# Mutations in an antibody Fv designed against the toxin RelE

Target, addiction module toxin RelE (possibly a single domain): MYEAVFSNEFKKQLKKLKKKDKSMYERLEKKIKNILIEPSHFKHLRNVLKDEQRTQLGPFVLRFKVSENRIYFITFRHHDFAY

Starting Fv: VH: EVQLVESGGGLVQPGGSLRLSCAASGFTLSSYYIHWVRQAPGKGLEWVASIWVGEGDTYYADSVKGRFTISADTSKNTAYLQMNSLRAEDTAVYYCARSQGLNFAYWGQGTLVTVSS VL: DIQMTQSPSSLSASVGDRVTITCRASQRVSDSDDVAWYQQKPGKAPKLLIYSTSKLYSGVPSRFSGSRSGTDFTLTISSLQPEDFATYYCQQDSIELPGTFGQGTKVEIK

This is the structural model for those sequences.
């Protein structure tokens, strides 16, 4: 299982989501846990952006990067603003 | 082999200060979270603080926020817990731990801190 | 914050007995909520037994198992061994901050 590291922006997004949309927060939490167990399952959603991977959760895009023993979670944004 | 060794515990008066050390071996400290977890005599486990050395991210339990500071020295592969304004309720065995994912897979043996007049 | 309450607080059992320990969340939790279980012997650090509610940590004997029903999480020891007398703690999994520990359950051998 990989270590989870959160960007400062991602931490703010989590706090906001937990307050305003607990159902989506719980879905995101489950997705994060699954990524930590087996990140290679999500490689097919990989973008040409350097070393970054993406997955969708409803209208949102979760951006993350896998490195050695850790996964760096970058942003969780509506797909219109995910880049 | 992953090992964590705490040191620096002892007897200190209320309002005093103490610095704990967590010497790591068998892994590079900067690649992991290090946590402090304490256990008051006859009581359960309480998370205290965490650090991700690579990004400098630190986290504290509300009970210690503003009084305790977690830090690390990567050249010594050692984490620290600076404890200021100590109170009787801070009396505990202090463990350092390394996570594996979301849980504490590796623990040191603990160091006792006693806050008493 | 979800509070984790363990029951019983202590129990006595014989070698070979089936032992169950329950950790209850203070309010309904989502299907994605998980707990970890730790074993602690006197004077020793805790050891991780179970993660993600039901997964055995490396090197943990298969007599240990974890399960969930609603807000109740259960640790089971299928056949208690002499080395299993200890205090057991559950911990709520959390992606942001380390989760809350239960207060512990002491298992004593008769």
């Amino acid at each position: 299982m990989y270590e989870a590291v959160f960007s400062n922006e991602f931490k703010k997004q989590l706090k906001k989501l937990k307050k305003k949309d607990k159902s989506m927060y719980e879905r995101l939490e489950k997705k994060i846990k699954n990524i930590l167990i087996e990140p290679s399952h999500f490689k097919h959603l990989r973008n040409v952006l350097k070393d970054e991977q993406r997955t969708q959760l409803g209208p949102f895009v979760l951006r993350f990067k896998v490195s050695e023993n850790r996964i760096y979670f970058i942003t969780f944004r509506h797909h219109d603003f995910a880049y | 082999e992953v090992q964590l060794v705490e040191s620096g515990g002892g007897l200190v008066q209320p309002g005093g200060s103490l610095r704990l050390s967590c010497a790591a071996s068998g892994f590079t400290l900067s690649s992991y979270y290090i946590h402090w977890v304490r256990q008051a005599p006859g009581k359960g486990l309480e998370w205290v603080a965490s650090i991700w050395v690579g990004e400098g991210d630190t986290y504290y339990a509300d009970s210690v926020k503003g009084r305790f500071t977690i830090s690390a020295d990567t050249s010594k592969n050692t984490a620290y817990l600076q404890m200021n304004s100590l109170r009787a309720e801070d009396t505990a065995v202090y463990y350092c731990a390394r996570s594996q994912g979301l849980n504490f897979a590796y623990w040191g043996q603990g160091t006792l801190v006693t806050v008493s007049s | 914050d979800i509070q984790m309450t363990q029951s019983p607080s202590s129990l006595s059992a014989s070698v070979g007995d089936r032992v169950t320990i329950t950790c209850r969340a203070s309010q309904r939790v989502s299907d994605s909520d998980d707990v970890a279980w730790y074993q602690q012997k006197p004077g020793k650090a805790p050891k991780l037994l179970i993660y993600s509610t039901s997964k055995l940590y490396s090197g943990v004997p298969s007599r240990f198992s974890g399960s969930r029903s609603g807000t109740d999480f259960t640790l089971t020891i299928s056949s208690l061994q002499p080395e299993d007398f200890a205090t057991y703690y559950c911990q709520q999994d959390s992606i942001e901050l380390p989760g809350t520990f239960g207060q512990g359950t002491k298992v004593e051998i008769k």

The site spanned a helical face of RelE, rich in lysine and glutamate, and neighbouring strands carrying Glu3, Val5 and Arg70. The heavy chain lay mainly over the strands and the light chain over the helices. Each chain is numbered sequentially, without an antibody numbering scheme.

All structures and binding changes here were computed predictions, not measurements. Each mutant was made from, and compared with, the best design up to that point, called the parent sequence.

## Heavy-chain Tyr32Asp and light-chain Asp34Ala

Heavy-chain Tyr32 in CDR-H1 rested against target Glu3, and light-chain Asp34 in CDR-L1 formed a salt bridge with target Lys33. Predicted affinity following these mutations fell sharply relative to the parent sequence.

The mutant could not be placed reliably on RelE. An acid beside Glu3 and the removal of a partner for Lys33 were both plausible causes.

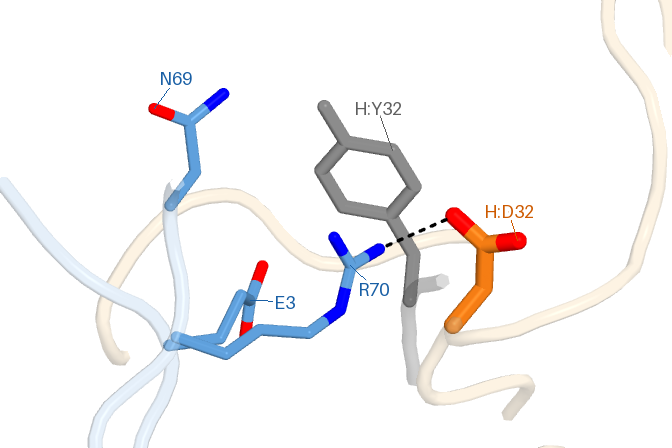
Heavy-chain Tyr32Asp near target Glu3, Asn69 and Arg70, with the old side chain gray, the new one orange and target residues blue. In every panel, a dashed line is a polar contact in that particular model; the text follows the consensus of the predictions, so the two can differ.

## Light-chain Lys55Arg

Light-chain Lys55 in CDR-L2 had no consistent contact with RelE. Upon mutation to arginine, the complex was predicted to form more readily, and this mutant became the parent sequence.

Arg55 lay against target Ile37, probably helped by its greater reach and flat guanidinium group. Heavy-chain Gln100 also gained a hydrogen bond to the target Met1 backbone and heavy-chain Leu102 reached target Leu36, although light-chain Glu96 left target Leu14.

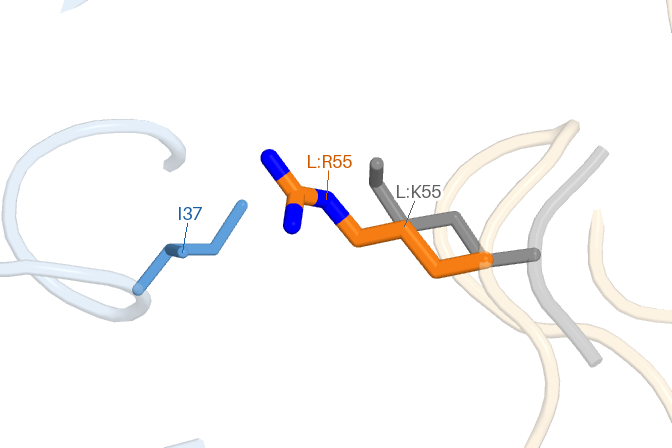
Light-chain Lys55Arg beside target Ile37.

## Heavy-chain Tyr33His and light-chain Glu96Leu

Heavy-chain Tyr33 hydrogen-bonded to the target Ala4 backbone. Light-chain Glu96 in CDR-L3 paired with target Lys18 and hydrogen-bonded to target Tyr25. In this mutant, predicted recognition of RelE was poorer than in the parent sequence.

His33 only grazed Ala4, Leu96 settled against target Leu14, and heavy-chain Trp52 lost target Glu3 and Arg70. Polar contacts had gone from both chains, but neither mutation could be blamed individually.

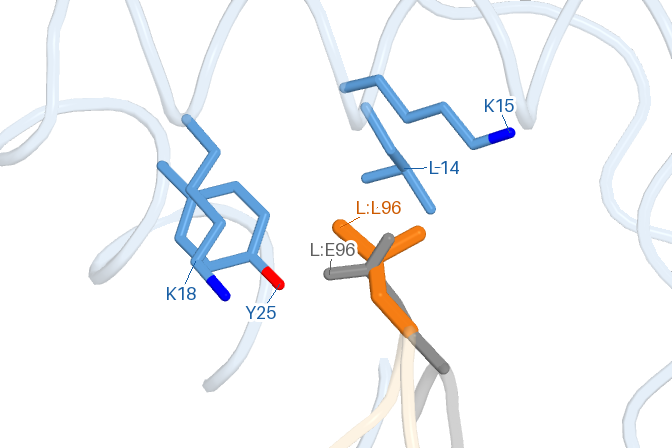
Light-chain Glu96Leu among target Leu14, Lys15, Lys18 and Tyr25.

## Heavy-chain Glu55Asn

Heavy-chain Glu55 in CDR-H2 brushed target Tyr72. With asparagine there, the modelled complex was about as stable as before, and the parent sequence was kept.

Asn55 made only a glancing contact with target Val5, suggesting a peripheral position whose charge mattered little.

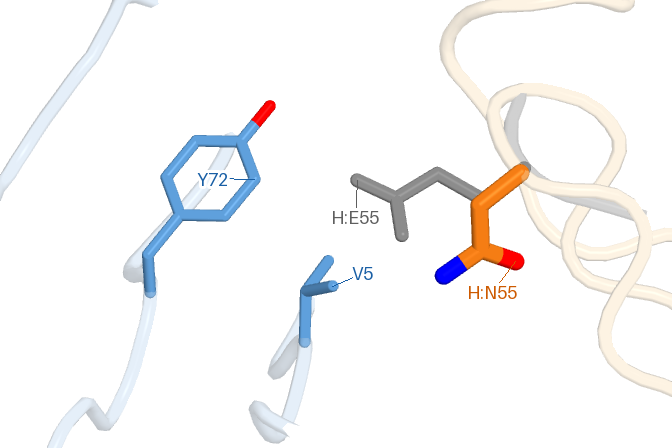
Heavy-chain Glu55Asn near target Val5 and Tyr72.

## Heavy-chain Tyr33His and light-chain Asp93Glu

Heavy-chain Tyr33 bonded to the target Ala4 backbone, while light-chain Asp93 in CDR-L3 only skimmed target Glu29 and Lys33. Predicted affinity increased following these mutations, and both entered the parent sequence.

His33 now hydrogen-bonded to target Glu3, including through backbone, and Glu93 made a backbone hydrogen bond with Lys33. Heavy-chain Tyr32 also gained contact with target Asn69. Since Tyr33His had appeared in a poorer mutant too, its value may have depended on the accompanying mutation.

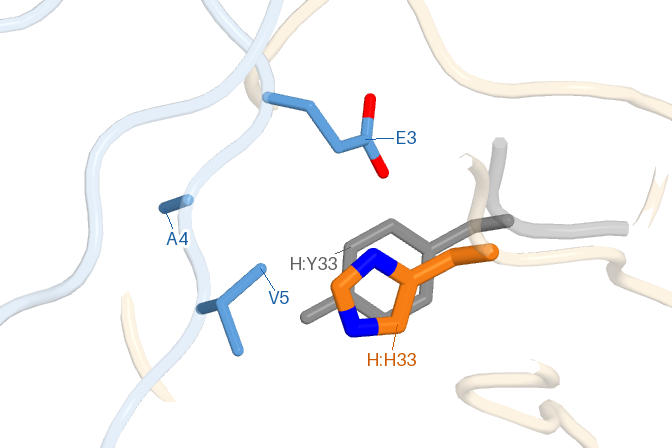
Heavy-chain Tyr33His beside target Glu3, Ala4 and Val5.

## Heavy-chain Ser31Thr and light-chain Ile95Phe

Heavy-chain Ser31 hydrogen-bonded to target Arg70. Light-chain Ile95 sat among target Phe6, Leu14, Glu29, Ile32 and Lys33. Upon mutation of both, the complex was predicted to form far less readily, so the parent sequence stood.

No dependable binding arrangement emerged. A rigid phenyl ring may have overfilled the hydrophobic pocket, though the extra methyl group of Thr31 could not be excluded as a cause.

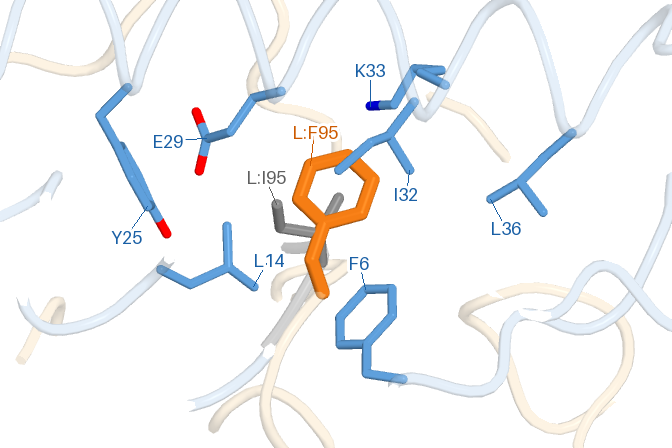
Light-chain Ile95Phe amid target Phe6, Leu14, Tyr25, Glu29, Ile32, Lys33 and Leu36.

## Heavy-chain Gln100Glu and Leu102Pro

In CDR-H3, Gln100 lightly touched target Met1 and Glu3, and Leu102 leaned on target Met1, Lys33 and Leu36. In the double mutant, predicted recognition was much poorer than in the parent sequence.

Glu100 stayed marginal, Pro102 kept only a faint contact with Met1, and heavy-chain His33 lost its backbone bond to Glu3. Proline probably removed useful hydrophobic surface and constrained the loop, while the new acid near Glu3 may have contributed.

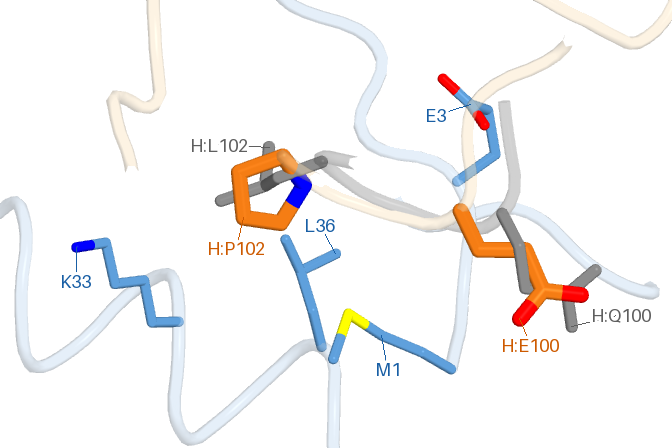
Heavy-chain Leu102Pro and Gln100Glu near target Met1, Glu3, Lys33 and Leu36.

## Heavy-chain Trp52Tyr and light-chain Asp34Thr

Heavy-chain Trp52 in CDR-H2 covered target Val5 and Arg70, and light-chain Asp34 formed its salt bridge with target Lys33. With both mutations, the modelled complex was more stable, and the mutant became the parent sequence.

Tyr52 kept Val5 and hydrogen-bonded to Arg70, while Thr34 hydrogen-bonded to Lys33. The credit could not be divided, but a neutral polar group at light-chain 34 appeared an adequate partner for the lysine.

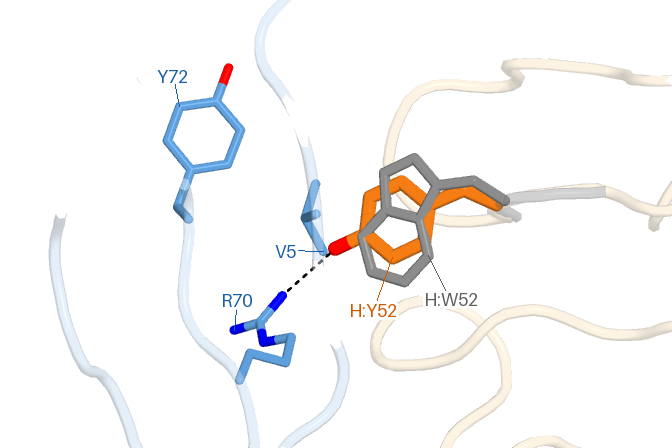
Heavy-chain Trp52Tyr beside target Val5, Arg70 and Tyr72.

## Light-chain Ser94Glu and Glu96Leu

Light-chain Ser94 had no lasting contact, whereas Glu96 engaged target Lys18 and Tyr25. Predicted affinity was roughly maintained following these mutations, and the parent sequence stayed.

Glu94 just reached target Lys18 and Glu29, and Leu96 lay against target Leu14 and Lys15. Nonpolar contact may have offset the lost polar bonds.

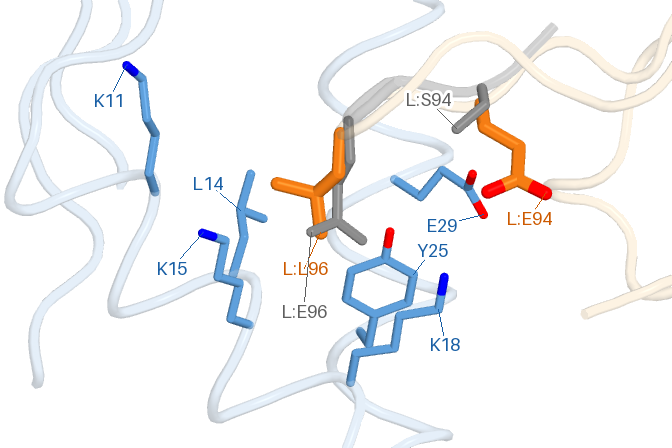
Light-chain Glu96Leu and Ser94Glu near target Lys11, Leu14, Lys15, Lys18, Tyr25 and Glu29.

## Light-chain Tyr57Trp

Light-chain Tyr57 in CDR-L2 made no regular contact with RelE. Upon mutation, the complex was predicted to form about as readily, and tyrosine was retained.

The larger ring found no partner either, which likely explained its lack of effect.

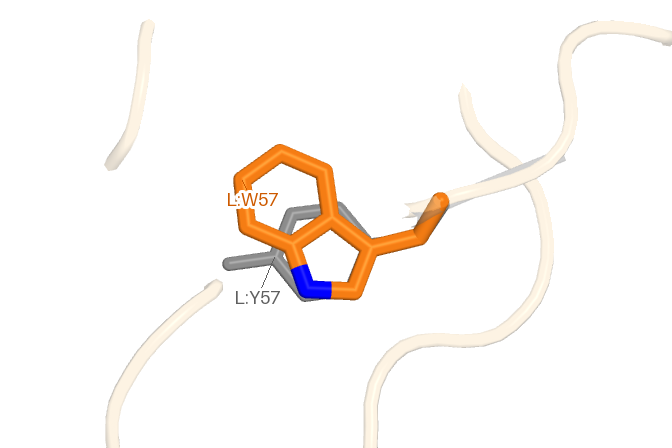
Light-chain Tyr57Trp, with no target residue close enough to be drawn.

## Heavy-chain His33Tyr and Leu102Pro

Heavy-chain His33 hydrogen-bonded to target Glu3, and Leu102 rested on target Lys33 and Leu36. In this mutant, predicted recognition was far poorer than in the parent sequence.

Tyr33 touched Glu3 without bonding to it, and Pro102 contacted only target Met1. Both mutants containing Pro102 had lost Lys33 and Leu36 at that position and fared badly, implicating proline, although it was never tested alone.

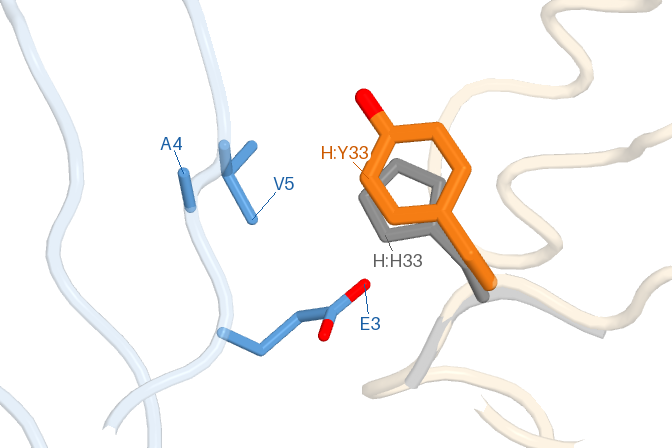
Heavy-chain His33Tyr near target Glu3, Ala4 and Val5.

## Heavy-chain Gln100Asp and light-chain Glu96Leu

Heavy-chain Gln100 grazed target Met1 and Glu3, while light-chain Glu96 bonded to target Lys18 and Tyr25. With both replaced, the modelled complex was about as stable as before, leaving the parent sequence unchanged.

Asp100 hydrogen-bonded to the Met1 backbone and Leu96 met target Leu14, but heavy-chain Tyr32 and His33 lost bonds to target Asn69 and Glu3, respectively. An acid at heavy-chain 100 thus seemed tolerable, adding to the suspicion on Pro102.

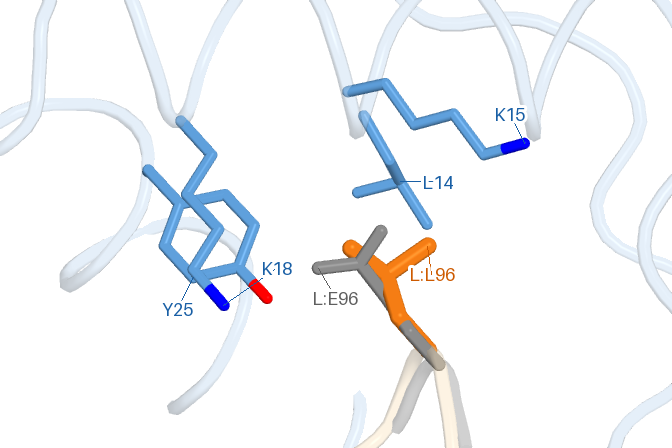
Light-chain Glu96Leu beside target Leu14, Lys15, Lys18 and Tyr25.

## Heavy-chain Ser99Thr and light-chain Ile95Leu

Heavy-chain Ser99 hydrogen-bonded to target Glu3, and light-chain Ile95 filled the pocket by target Phe6, Leu14 and Ile32. Predicted affinity following these mutations was essentially maintained, and neither was adopted.

Thr99 preserved the bond, and Leu95 kept the pocket contacts except target Lys33. Light-chain Glu96 lost its bond to target Tyr25. Retaining a hydroxyl and a similarly sized aliphatic group apparently sufficed.

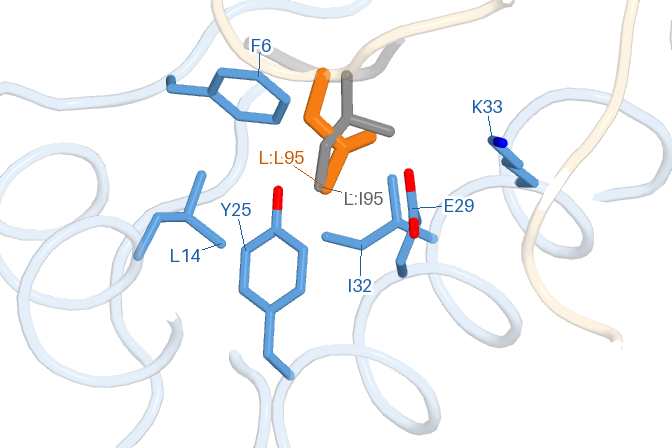
Light-chain Ile95Leu among target Phe6, Leu14, Tyr25, Glu29, Ile32 and Lys33.

## Light-chain Glu96Leu

This mutation alone removed the salt bridge to target Lys18 and the hydrogen bond to target Tyr25. The complex was predicted to form about as readily, and the parent sequence kept glutamate.

Leu96 nestled against target Leu14, Lys15 and Tyr25. This patch offered both polar tips and nonpolar surface, which probably let either chemistry serve. Glu96Leu by itself therefore did not explain the earlier decline with heavy-chain Tyr33His, though the parent sequence had since changed.

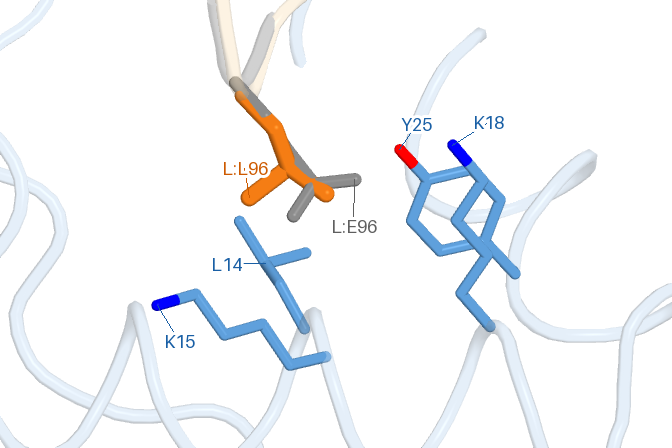
Light-chain Glu96Leu with target Leu14, Lys15, Lys18 and Tyr25.

## Light-chain Ser32Arg and Glu93Gln

Light-chain Ser32 fitted against target Glu26, Glu29 and Lys30, hydrogen-bonding to Glu29. Both it and Glu93 made backbone bonds with target Lys33. In this mutant, predicted recognition was poorer than in the parent sequence.

The Lys33 bonds survived, but Arg32 lost Glu29 and formed no salt bridge, and heavy-chain Gly101 lost its bond to target Glu3. Arginine may have been too bulky, or the added positive charge from both mutations unwelcome near target Lys30 and Lys33.

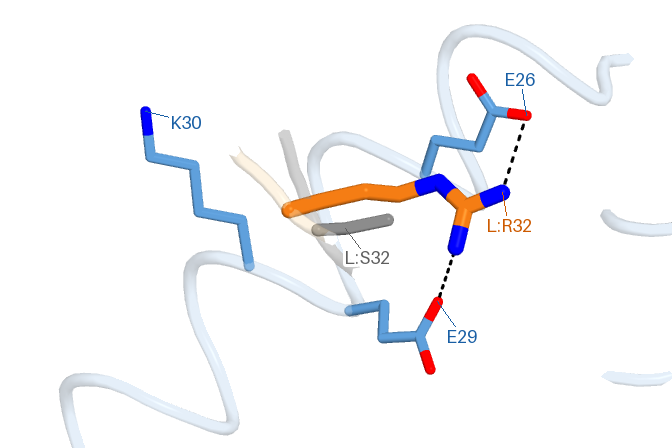
Light-chain Ser32Arg near target Glu26, Glu29 and Lys30.

## Heavy-chain Tyr52Met

Heavy-chain Tyr52 touched target Val5 and hydrogen-bonded to target Arg70. With methionine there, the modelled complex was about as stable, and the parent sequence was kept.

Met52 lay along Arg70, and heavy-chain Glu55 took over contact with Val5. Neither the ring nor its hydrogen bond seemed essential.

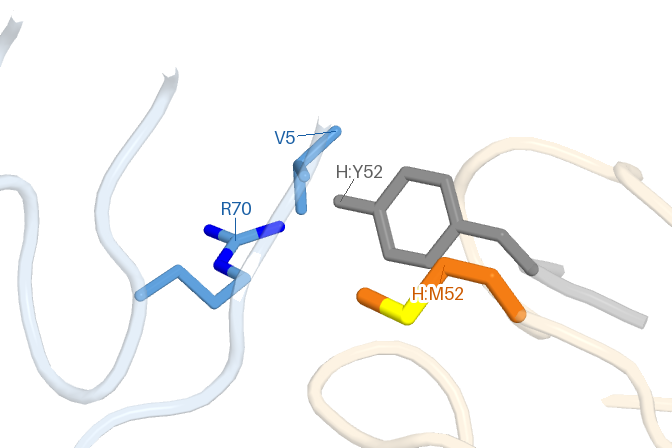
Heavy-chain Tyr52Met beside target Val5 and Arg70.

## Heavy-chain His33Asn

Heavy-chain His33 lay against target Glu3 and hydrogen-bonded to it. Predicted affinity was largely maintained following mutation to asparagine, and histidine stayed.

Asn33 still bonded to Glu3, suggesting that a compact donor was enough. Heavy-chain Ser31 gained a backbone bond with target Arg70, while Tyr32 lost Glu3 and its bond to target Asn69.

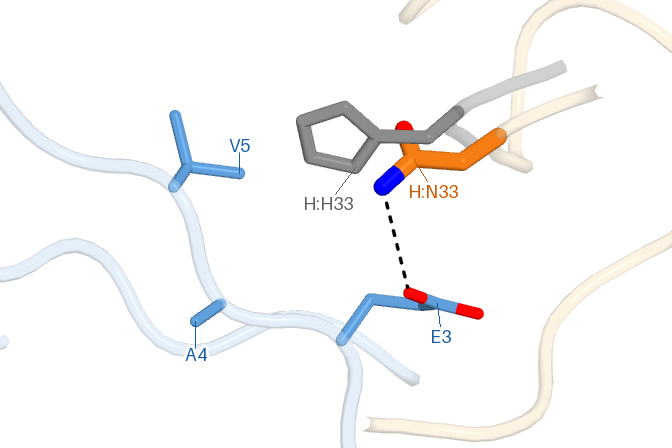
Heavy-chain His33Asn near target Glu3, Ala4 and Val5.

## Heavy-chain Ser31Arg and Tyr59Arg

Heavy-chain Ser31 by now only skirted target Glu3, Asn69 and Arg70, and Tyr59 hydrogen-bonded to target Lys11. Upon mutation of both, the complex was predicted to form about as readily, so neither was kept.

Arg31 gained a salt bridge with target Glu68 and a backbone bond with Asn69. However, it sat close to positively charged Arg70, as Arg59 did to Lys11, so attraction and repulsion may have cancelled.

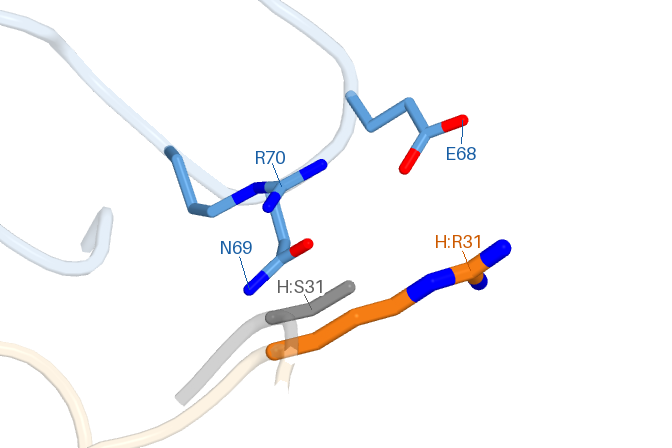
Heavy-chain Ser31Arg near target Glu68, Asn69 and Arg70.

## The resulting design

Best sequence overall: VH: EVQLVESGGGLVQPGGSLRLSCAASGFTLSSYHIHWVRQAPGKGLEWVASIYVGEGDTYYADSVKGRFTISADTSKNTAYLQMNSLRAEDTAVYYCARSQGLNFAYWGQGTLVTVSS VL: DIQMTQSPSSLSASVGDRVTITCRASQRVSDSDTVAWYQQKPGKAPKLLIYSTSRLYSGVPSRFSGSRSGTDFTLTISSLQPEDFATYYCQQESIELPGTFGQGTKVEIK

It carried heavy-chain Tyr33His and Trp52Tyr with light-chain Asp34Thr, Lys55Arg and Asp93Glu. It was predicted to bind far better than the starting Fv, although confidence in the modelled interface was only moderate.

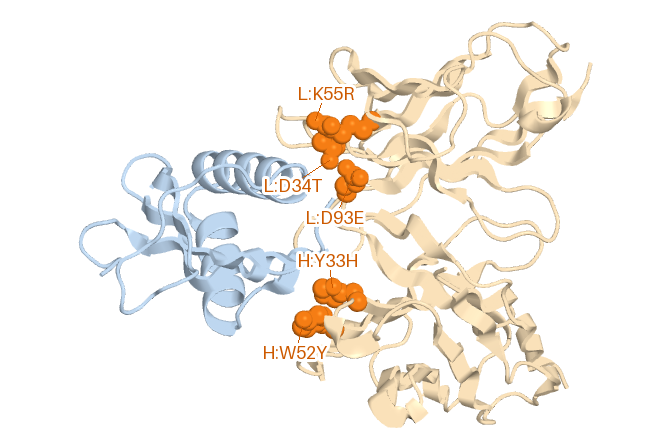
The final complex, with RelE pale blue, the Fv pale orange and side chains that differ from the start as orange spheres.

## What the predictions favored against RelE

On the strand side, the predictions favored hydrogen-bond donors around target Glu3: histidine or asparagine at heavy-chain 33, a small hydroxyl at 99 and the Gly101 backbone, with Tyr32 alongside. Heavy-chain 52 accepted tyrosine or methionine by target Arg70, while heavy-chain Asp57 and Tyr59 held target Lys11.

On the helical side, they favored isoleucine or leucine at light-chain 95 for the pocket by target Phe6, Leu14 and Ile32. Target Lys33 was met by heavy-chain Leu102 and by light-chain Ser32, Thr34 and Glu93. Light-chain Arg55, against target Ile37, was the only gain traced to a single mutation. Light-chain 96 took glutamate or leucine, and heavy-chain 55 and light-chain 57 seemed to matter little.

The clearest thing to avoid was proline at heavy-chain 102. Aspartate at heavy-chain 32, alanine at light-chain 34, phenylalanine at light-chain 95 and arginine at light-chain 32 were also suspect, though each was seen only alongside another mutation.